# Swapping side chains on a nanobody against a DUF7716 protein

The surface this nanobody covers is mostly loops, with a little helix and strand alongside. It belongs to a DUF7716 domain-containing protein from the Microgenomates group, and offers a tyrosine, hydrophobic side chains, polar groups and exposed backbone. Every structure and binding outcome here is computed, and nothing is measured.

Target: MNNQLLSLIHILKNTNNFEWDTTLWCQGKKPFAIYTLCSVFRYGLVEGENPQDPQYIQAQENNLKYALNMAAAQDIVSNLKQQKQNITDDDLLNAFNFYMENDAFIDIKLDI

Starting nanobody: EVQLVESGGGLVQAGGSLRLSCVASGIIPDNVALAWYRQPPGNERDWVATIFKEITQYADSVKGRFTVSRDNAKNTLYLQMNSLEPEDTATYYCWDNEEDIWGQGTLVTVSS

The two are predicted to dock like this:
């Protein structure tokens, strides 16, 4: 069993490769950056929290903090794709950070 | 409180090399990401490179030319800069991701 560290951008480009009932754990603090490293694992959504879970322990050893449920991350990406056809890495990061700050989906037409 | 002090900046011809150092006043744990940023004259501060344990990450503009490393025994972060270009001219800062601490910066000028 292994807490693979992945970049946030890689995860956001591939959210459909992760199960909806997993959780996203990230290094650092909001707002997240292009270099942010994260892990994805199931913790606390269905079975409750177990602080002796090996994946949770590895996240603590890497100083990762809970960021968001994978289902919500999938919704952020899906919402963004409904607004714009050619999604850049900056678009993904901006949409994610907006959601983390506002508990709401970004509206990229707002500044028109 | 940890303090960061950069050194190694100076004037260098295009194609040349410099090594920057960032000395910390205390121990920084290996599960804390350390980064280099740079601020070109009249511009915003841009991310350059990050190191977290054995994982290194680079901005596209510096990949293959710059190498970030750290020496935990010396509490020092390094940036080896090769094949320097005039566009690399900037004040270079080291940054502690966990404590949000910046050094005072070291100026690098690359002449054509």
């Amino acid at each position: 069993m292994n807490n693979q560290l992945l970049s946030l951008i890689h995860i956001l480009k591939n959210t459909n490769n992760f199960e909806w009932d997993t959780t996203l754990w990230c290094q650092g603090k909001k707002p997240f950056a292009i270099y942010t490293l994260c892990s994805v694992f199931r913790y606390g959504l269905v079975e409750g929290e177990n602080p002796q879970d090996p994946q949770y322990i590895q996240a603590q050893e890497n100083n990762l903090k809970y960021a968001l449920n994978m289902a919500a991350a999938q919704d952020i990406v899906s919402n963004l794709k409904q607004q714009k056809q050619n999604i850049t890495d900056d678009d993904l990061l901006n949409a994610f950070n907006f959601y983390m700050e506002n508990d709401a989906f970004i509206d990229i037409k707002l500044d028109i | 409180e940890v303090q960061l002090v950069e050194s190694g900046g100076g004037l260098v011809q295009a194609g040349g090399s410099l090594r920057l150092s960032c000395v910390a006043s205390g121990i920084i744990p290996d599960n804390v990401a350390l980064a280099w940023y740079r601020q070109p004259p009249g511009n915003e501060r841009d991310w350059v490179a990050t190191i977290f344990k054995e994982i290194t990450q680079y901005a596209d503009s510096v990949k293959g030319r710059f190498t970030v490393s750290r020496d935990n025994a010396k509490n020092t972060l390094y940036l080896q800069m090769n094949s320097l270009e005039p566009e690399d001219t900037a004040t270079y800062y080291c940054w502690d991701n966990e404590e949000d601490i910046w050094g005072q910066g070291t100026l690098v000028t690359v002449s054509s």

Numbering runs sequentially along each chain, without an antibody scheme. Each step makes one swap in the parent, the best binder so far.

## Step 1: F52Y

Any binding penalty from F52Y? Prediction: yes, a large one.

In the parent, CDR2's F52 rests against target L5, L37 and N62. Tyrosine leaves no reliable pose, perhaps because its hydroxyl is hard to accommodate in this partly greasy spot.

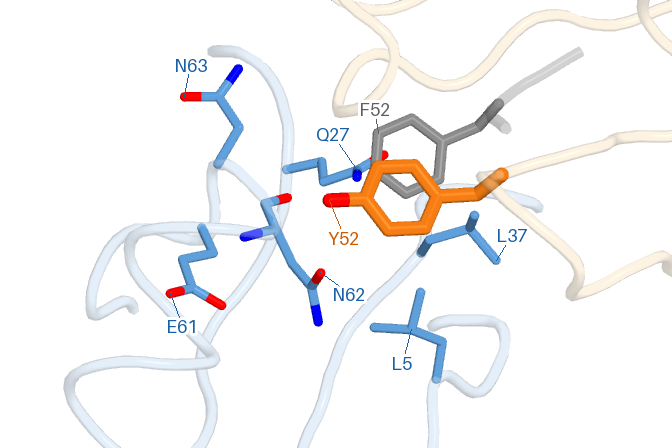
F52Y, old side chain in gray and new in orange, with target residues including L5, L37 and N62 in blue. Throughout, dashed lines are the polar contacts of just the one model drawn; the description keeps to bonds found in a majority of the models.

## Step 2: I55P

Following I55P, how does binding compare with the parent's? Prediction: it is far worse.

CDR2's I55 touches target L5 and L37. With proline, the complex is uncertain. Proline reaches less far and constrains the backbone, and either could matter.

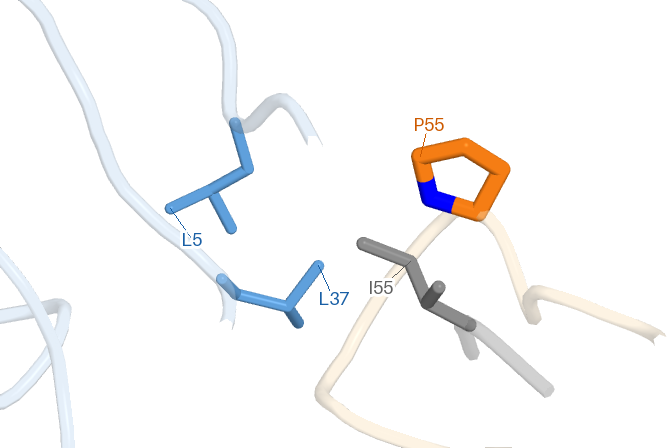
I55P beside target L5 and L37.

## Step 3: Q57Y

Does the Q57Y variant bind less well than the parent? Prediction: yes, much less well.

Q57, also in CDR2, hydrogen-bonds to the backbone of target Y35 and lies against target Y35 and L37. The variant finds no convincing pose; a rigid ring probably cannot reproduce the flexible amide's bond.

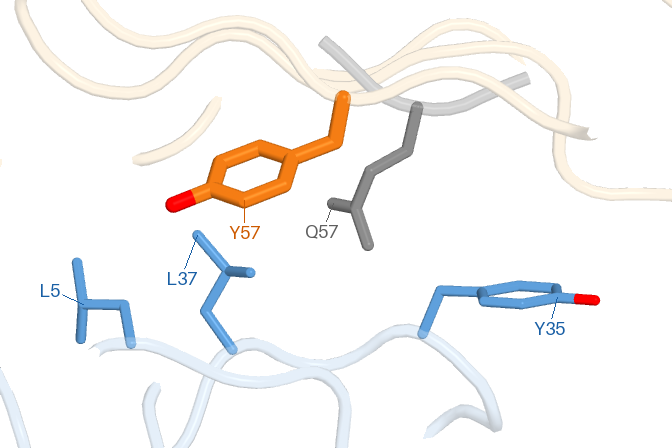
Q57Y with target L5, Y35 and L37.

## Step 4: N97S

Is N97S a gain-of-affinity swap? Prediction: no, it sharply reduces affinity.

CDR3's N97 only grazes target G28 and Y35, yet serine leaves the binder's placement in doubt. Such faint contacts do not explain the loss.

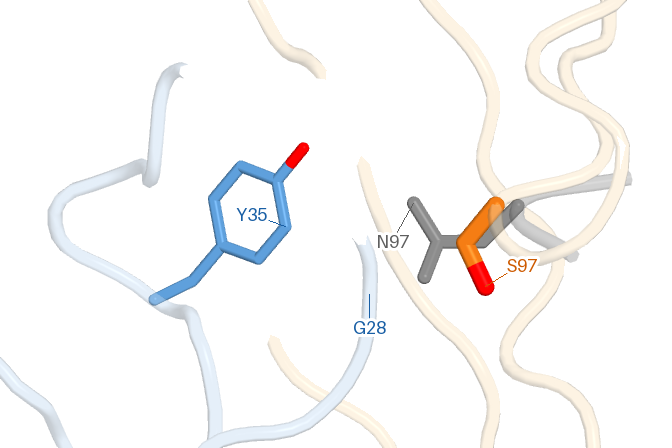
N97S near target G28 and Y35.

## Step 5: I55F

True or false: I55F strengthens binding. Prediction: false; binding weakens.

Phenylalanine keeps the side chain facing target L5 and L37 hydrophobic, but no dependable pose emerges. Shape appears to matter as well as greasiness.

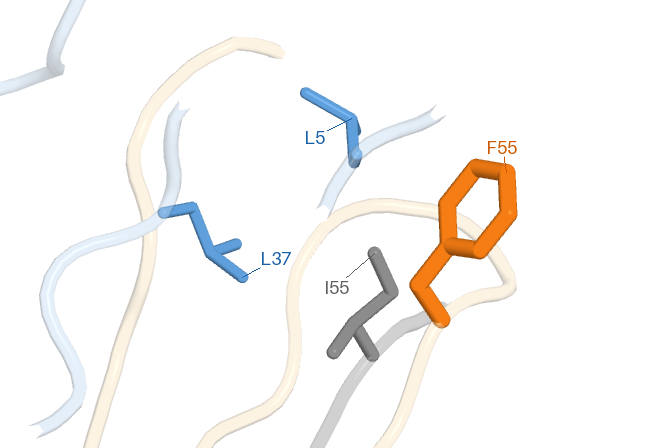
I55F beside target L5 and L37.

## Step 6: I55Y

Judge the I55Y variant: does binding drop? Prediction: yes, it drops.

This ring also leaves the pose unresolved. The target's two leucines seem to suit a compact, branched neighbor like isoleucine.

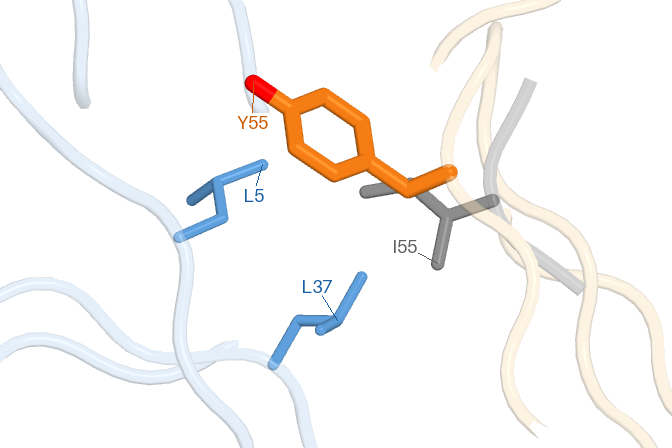
I55Y with target L5 and L37.

## Step 7: N97R

Does N97R carry a binding penalty? Prediction: yes, it does.

Arginine brushes target K29 as well as G28 and Y35. Elsewhere, binder N31 loses its hydrogen bond to the target's E61 backbone and its contact with N62, while binder T50 leaves target Y35. The longer side chain may nudge the binder out of place.

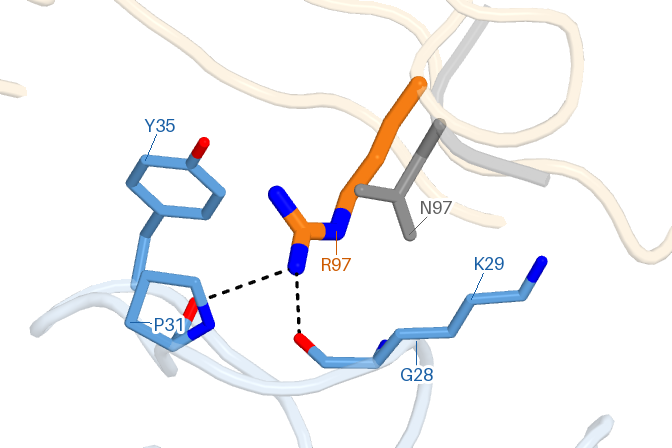
N97R near target G28, K29, P31 and Y35.

## Step 8: T50A

After T50A, how does the binder compare with the parent? Prediction: it binds far better.

CDR2's position 50 contacts target Y35 as either threonine or alanine. With alanine, binder A35 also meets that tyrosine, and binder N97 gains a hydrogen bond to the target's K29 backbone. Trimming the side chain plausibly lets the surfaces settle closer. T50A joins the parent.

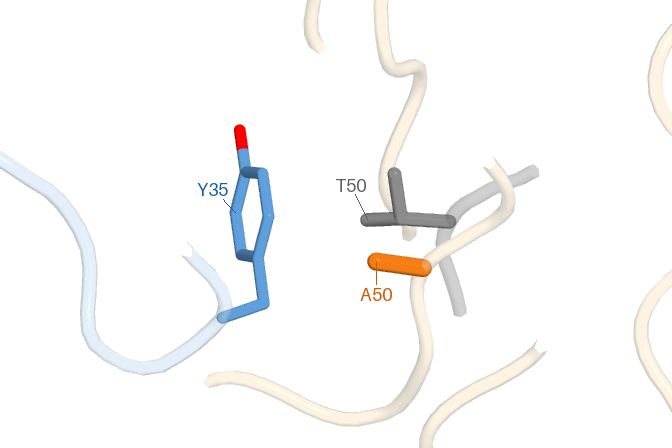
T50A against target Y35.

## Step 9: I55N

Does the I55N variant bind less well than this parent? Prediction: yes, far less well.

I55 now touches only target L37. Asparagine instead contacts target E61 and hydrogen-bonds to its backbone. Meanwhile, binder N31 loses its hold on target E61 and N62, and binder K53 its bond to N62. The new bond apparently comes with a shifted, poorer fit.

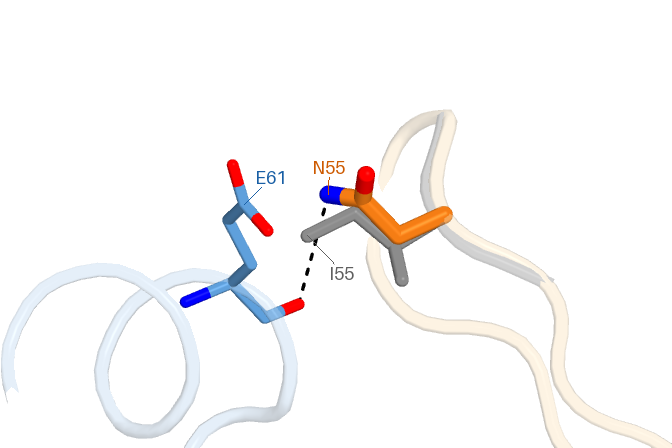
I55N and target E61, with the old binder laid onto the new pose.

## Step 10: E98N

Does E98N bring a gain in affinity? Prediction: no, a steep loss.

CDR3's E98 forms a salt bridge with target K65 and a backbone hydrogen bond with target K29. Asparagine keeps the latter and adds a bond to target N63, but the salt bridge goes, as does binder N97's bond to K29. A neutral amide seems a poor substitute for the charge.

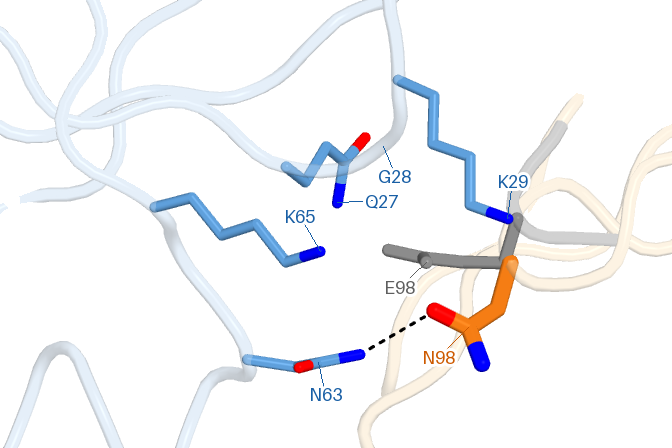
E98N with target residues including K29, N63 and K65.

## Step 11: A35V

True or false: A35V improves binding. Prediction: false; binding gets much weaker.

The binder's A35, in CDR1, sits against the target's Y35. Valine keeps that contact, but binder N97 loses its bond to the target's K29 backbone. Extra bulk may prop the surfaces apart.

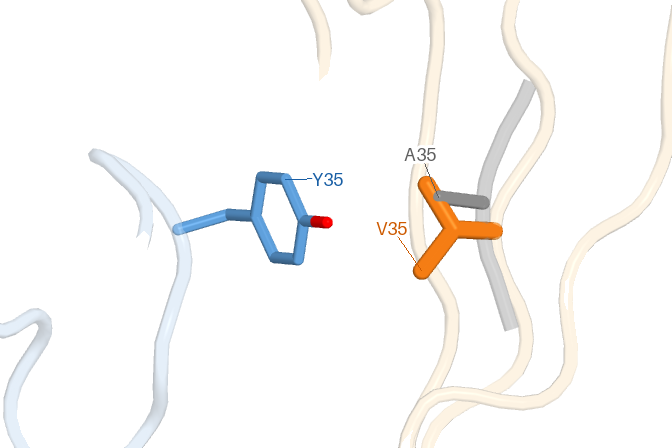
Binder A35V against target Y35.

## Step 12: A35K

Judge A35K: does binding fall? Prediction: yes, steeply.

Lysine puts a long, charged chain where a methyl group met target Y35. No trustworthy pose results, again suggesting little spare room.

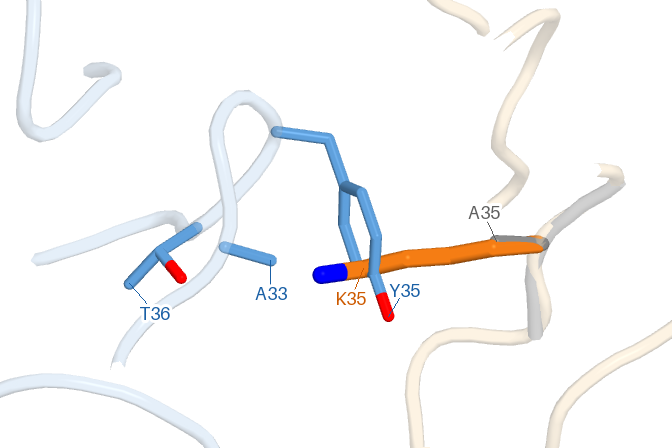
A35K with target A33, Y35 and T36, the variant laid onto the parent's pose.

## Step 13: E98T

Is there a binding cost to E98T? Prediction: yes, a heavy one.

Short, neutral threonine cannot replace the salt bridge to target K65. That is a likely cause, though the pose is too uncertain to show new contacts.

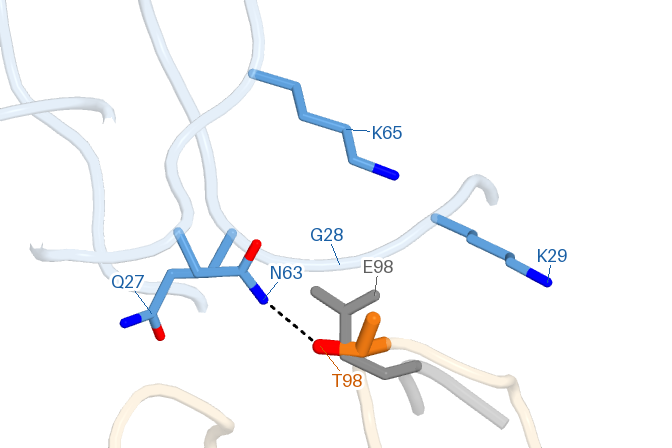
E98T near target residues including G28, K29 and K65.

## Step 14: A33G

Following A33G, how does binding compare with the parent's? Prediction: it is worse.

The binder's A33, in CDR1, lightly touches target Q27 and Y35; glycine retains only the brush with Q27. Losing the methyl may leave a gap or loosen the backbone.

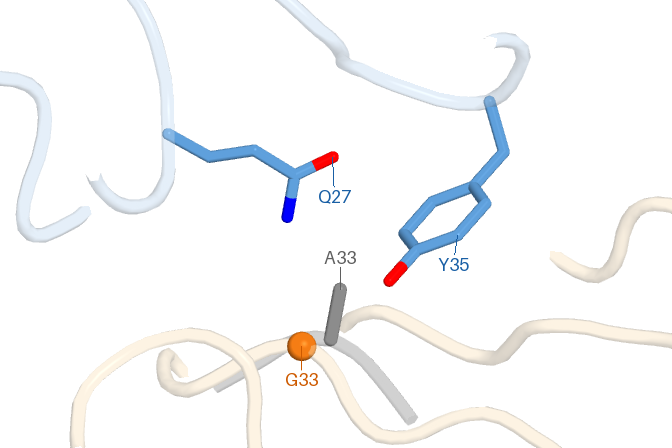
Binder A33G near target Q27 and Y35.

## Step 15: W95F

Does the W95F variant bind less well than the parent? Prediction: no, it binds better.

CDR3's W95 presses against target Y35, whereas phenylalanine only skims it. Reduced contact does not itself explain the gain, but a smaller ring may ease crowding. W95F is carried forward alongside T50A.

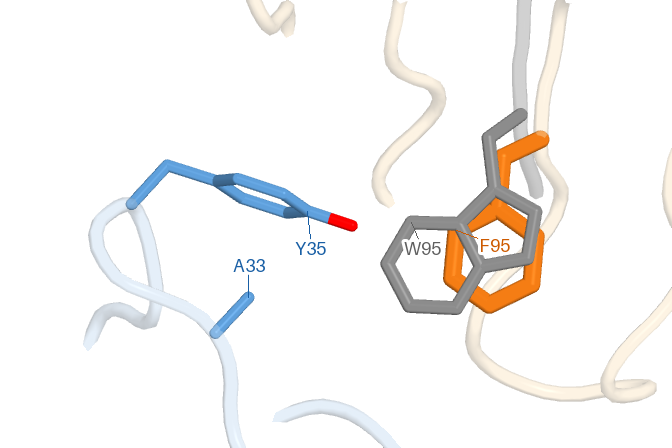
W95F with target A33 and Y35.

## Step 16: E98R

Is E98R a gain-of-affinity swap? Prediction: no, it reduces affinity.

In this parent, E98 contacts target G28 and hydrogen-bonds to its backbone, besides engaging K29 and K65. Arginine merely grazes K29, and its positive charge presumably suits K65 poorly. Binder N31 also loses its bond to target E61. Binder F52, K53 and I55 gain contacts with target Q27, E61 and L5, respectively, apparently without compensating.

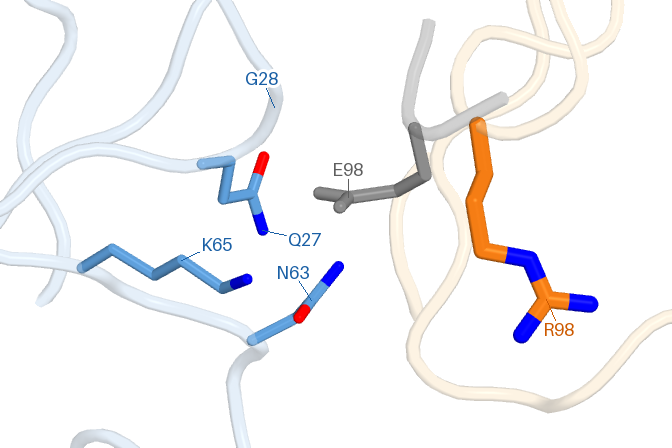
E98R with target Q27, G28, N63 and K65.

## Step 17: F52L

True or false: F52L strengthens binding. Prediction: false; binding is far weaker.

Replacing the ring against target L5, L37 and N62 with leucine gives no credible pose. Together with F52Y, this suggests a need for a flat, nonpolar ring.

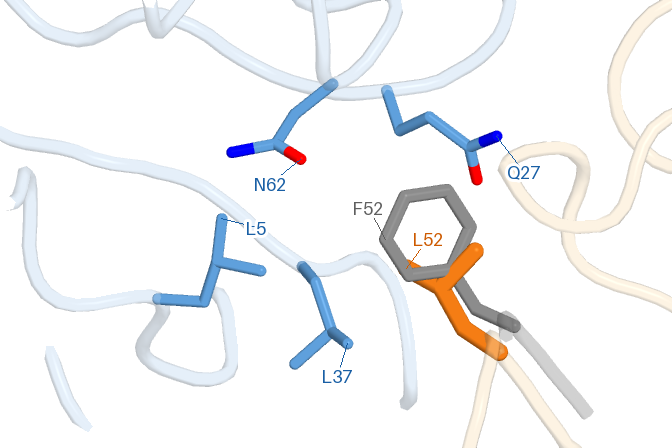
F52L with target L5, Q27, L37 and N62.

## Step 18: A35T

Judge the A35T variant: does binding drop? Prediction: yes, sharply.

Threonine still meets target Y35. Binder Y37 gains a hydrogen bond to that tyrosine, binder I55 reaches target L5, and binder E98 bonds to target N63 but loses its grip on G28. As with valine, a bigger side chain seems to disturb CDR3's seating.

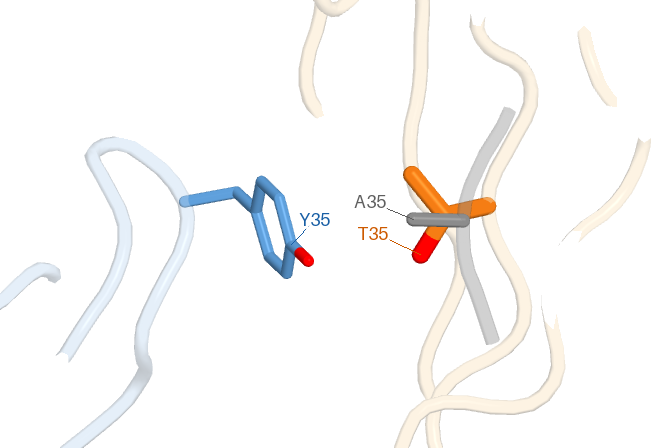
Binder A35T against target Y35.

## What this target wants

The best design is T50A+W95F, with a confidently modelled interface and far better predicted binding than the start.

Final nanobody: EVQLVESGGGLVQAGGSLRLSCVASGIIPDNVALAWYRQPPGNERDWVAAIFKEITQYADSVKGRFTVSRDNAKNTLYLQMNSLEPEDTATYYCFDNEEDIWGQGTLVTVSS

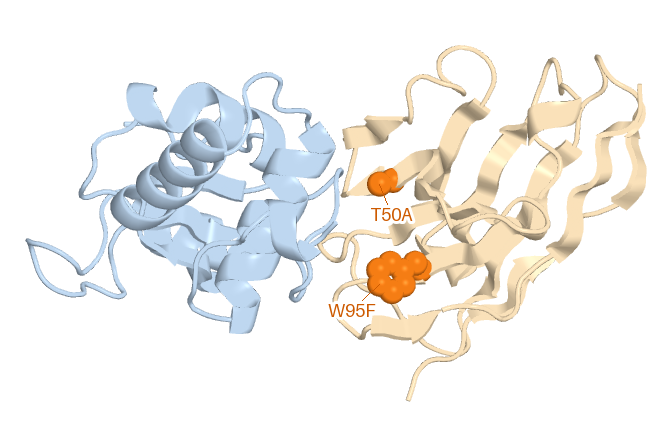
The final complex, target in pale blue and binder in pale orange, with the T50A and W95F side chains as orange spheres.

The predictions favor an uncrowded seat for target Y35: alanine at binder positions 33, 35 and 50, and phenylalanine over tryptophan at 95. Framework residues Y37 and W47 also line this seat, though neither is varied here.

On the target's hydrophobic patch, they favor binder F52 against L5 and L37, and branched I55 against L37. The preferred polar anchors are binder Q57 on the target's Y35 backbone, N97 on its K29 backbone, and negatively charged E98 at G28, K29 and K65. Binder N31 and K53, also untested, hydrogen-bond to the target's E61 backbone and N62, respectively.

The predictions argue against enlarging binder position 35, removing the methyl at 33, or replacing the acid at 98. They also disfavor every alternative tried at 52, 55, 57 and 97. A new hydrogen bond is no guarantee of better predicted binding, especially when it displaces established contacts.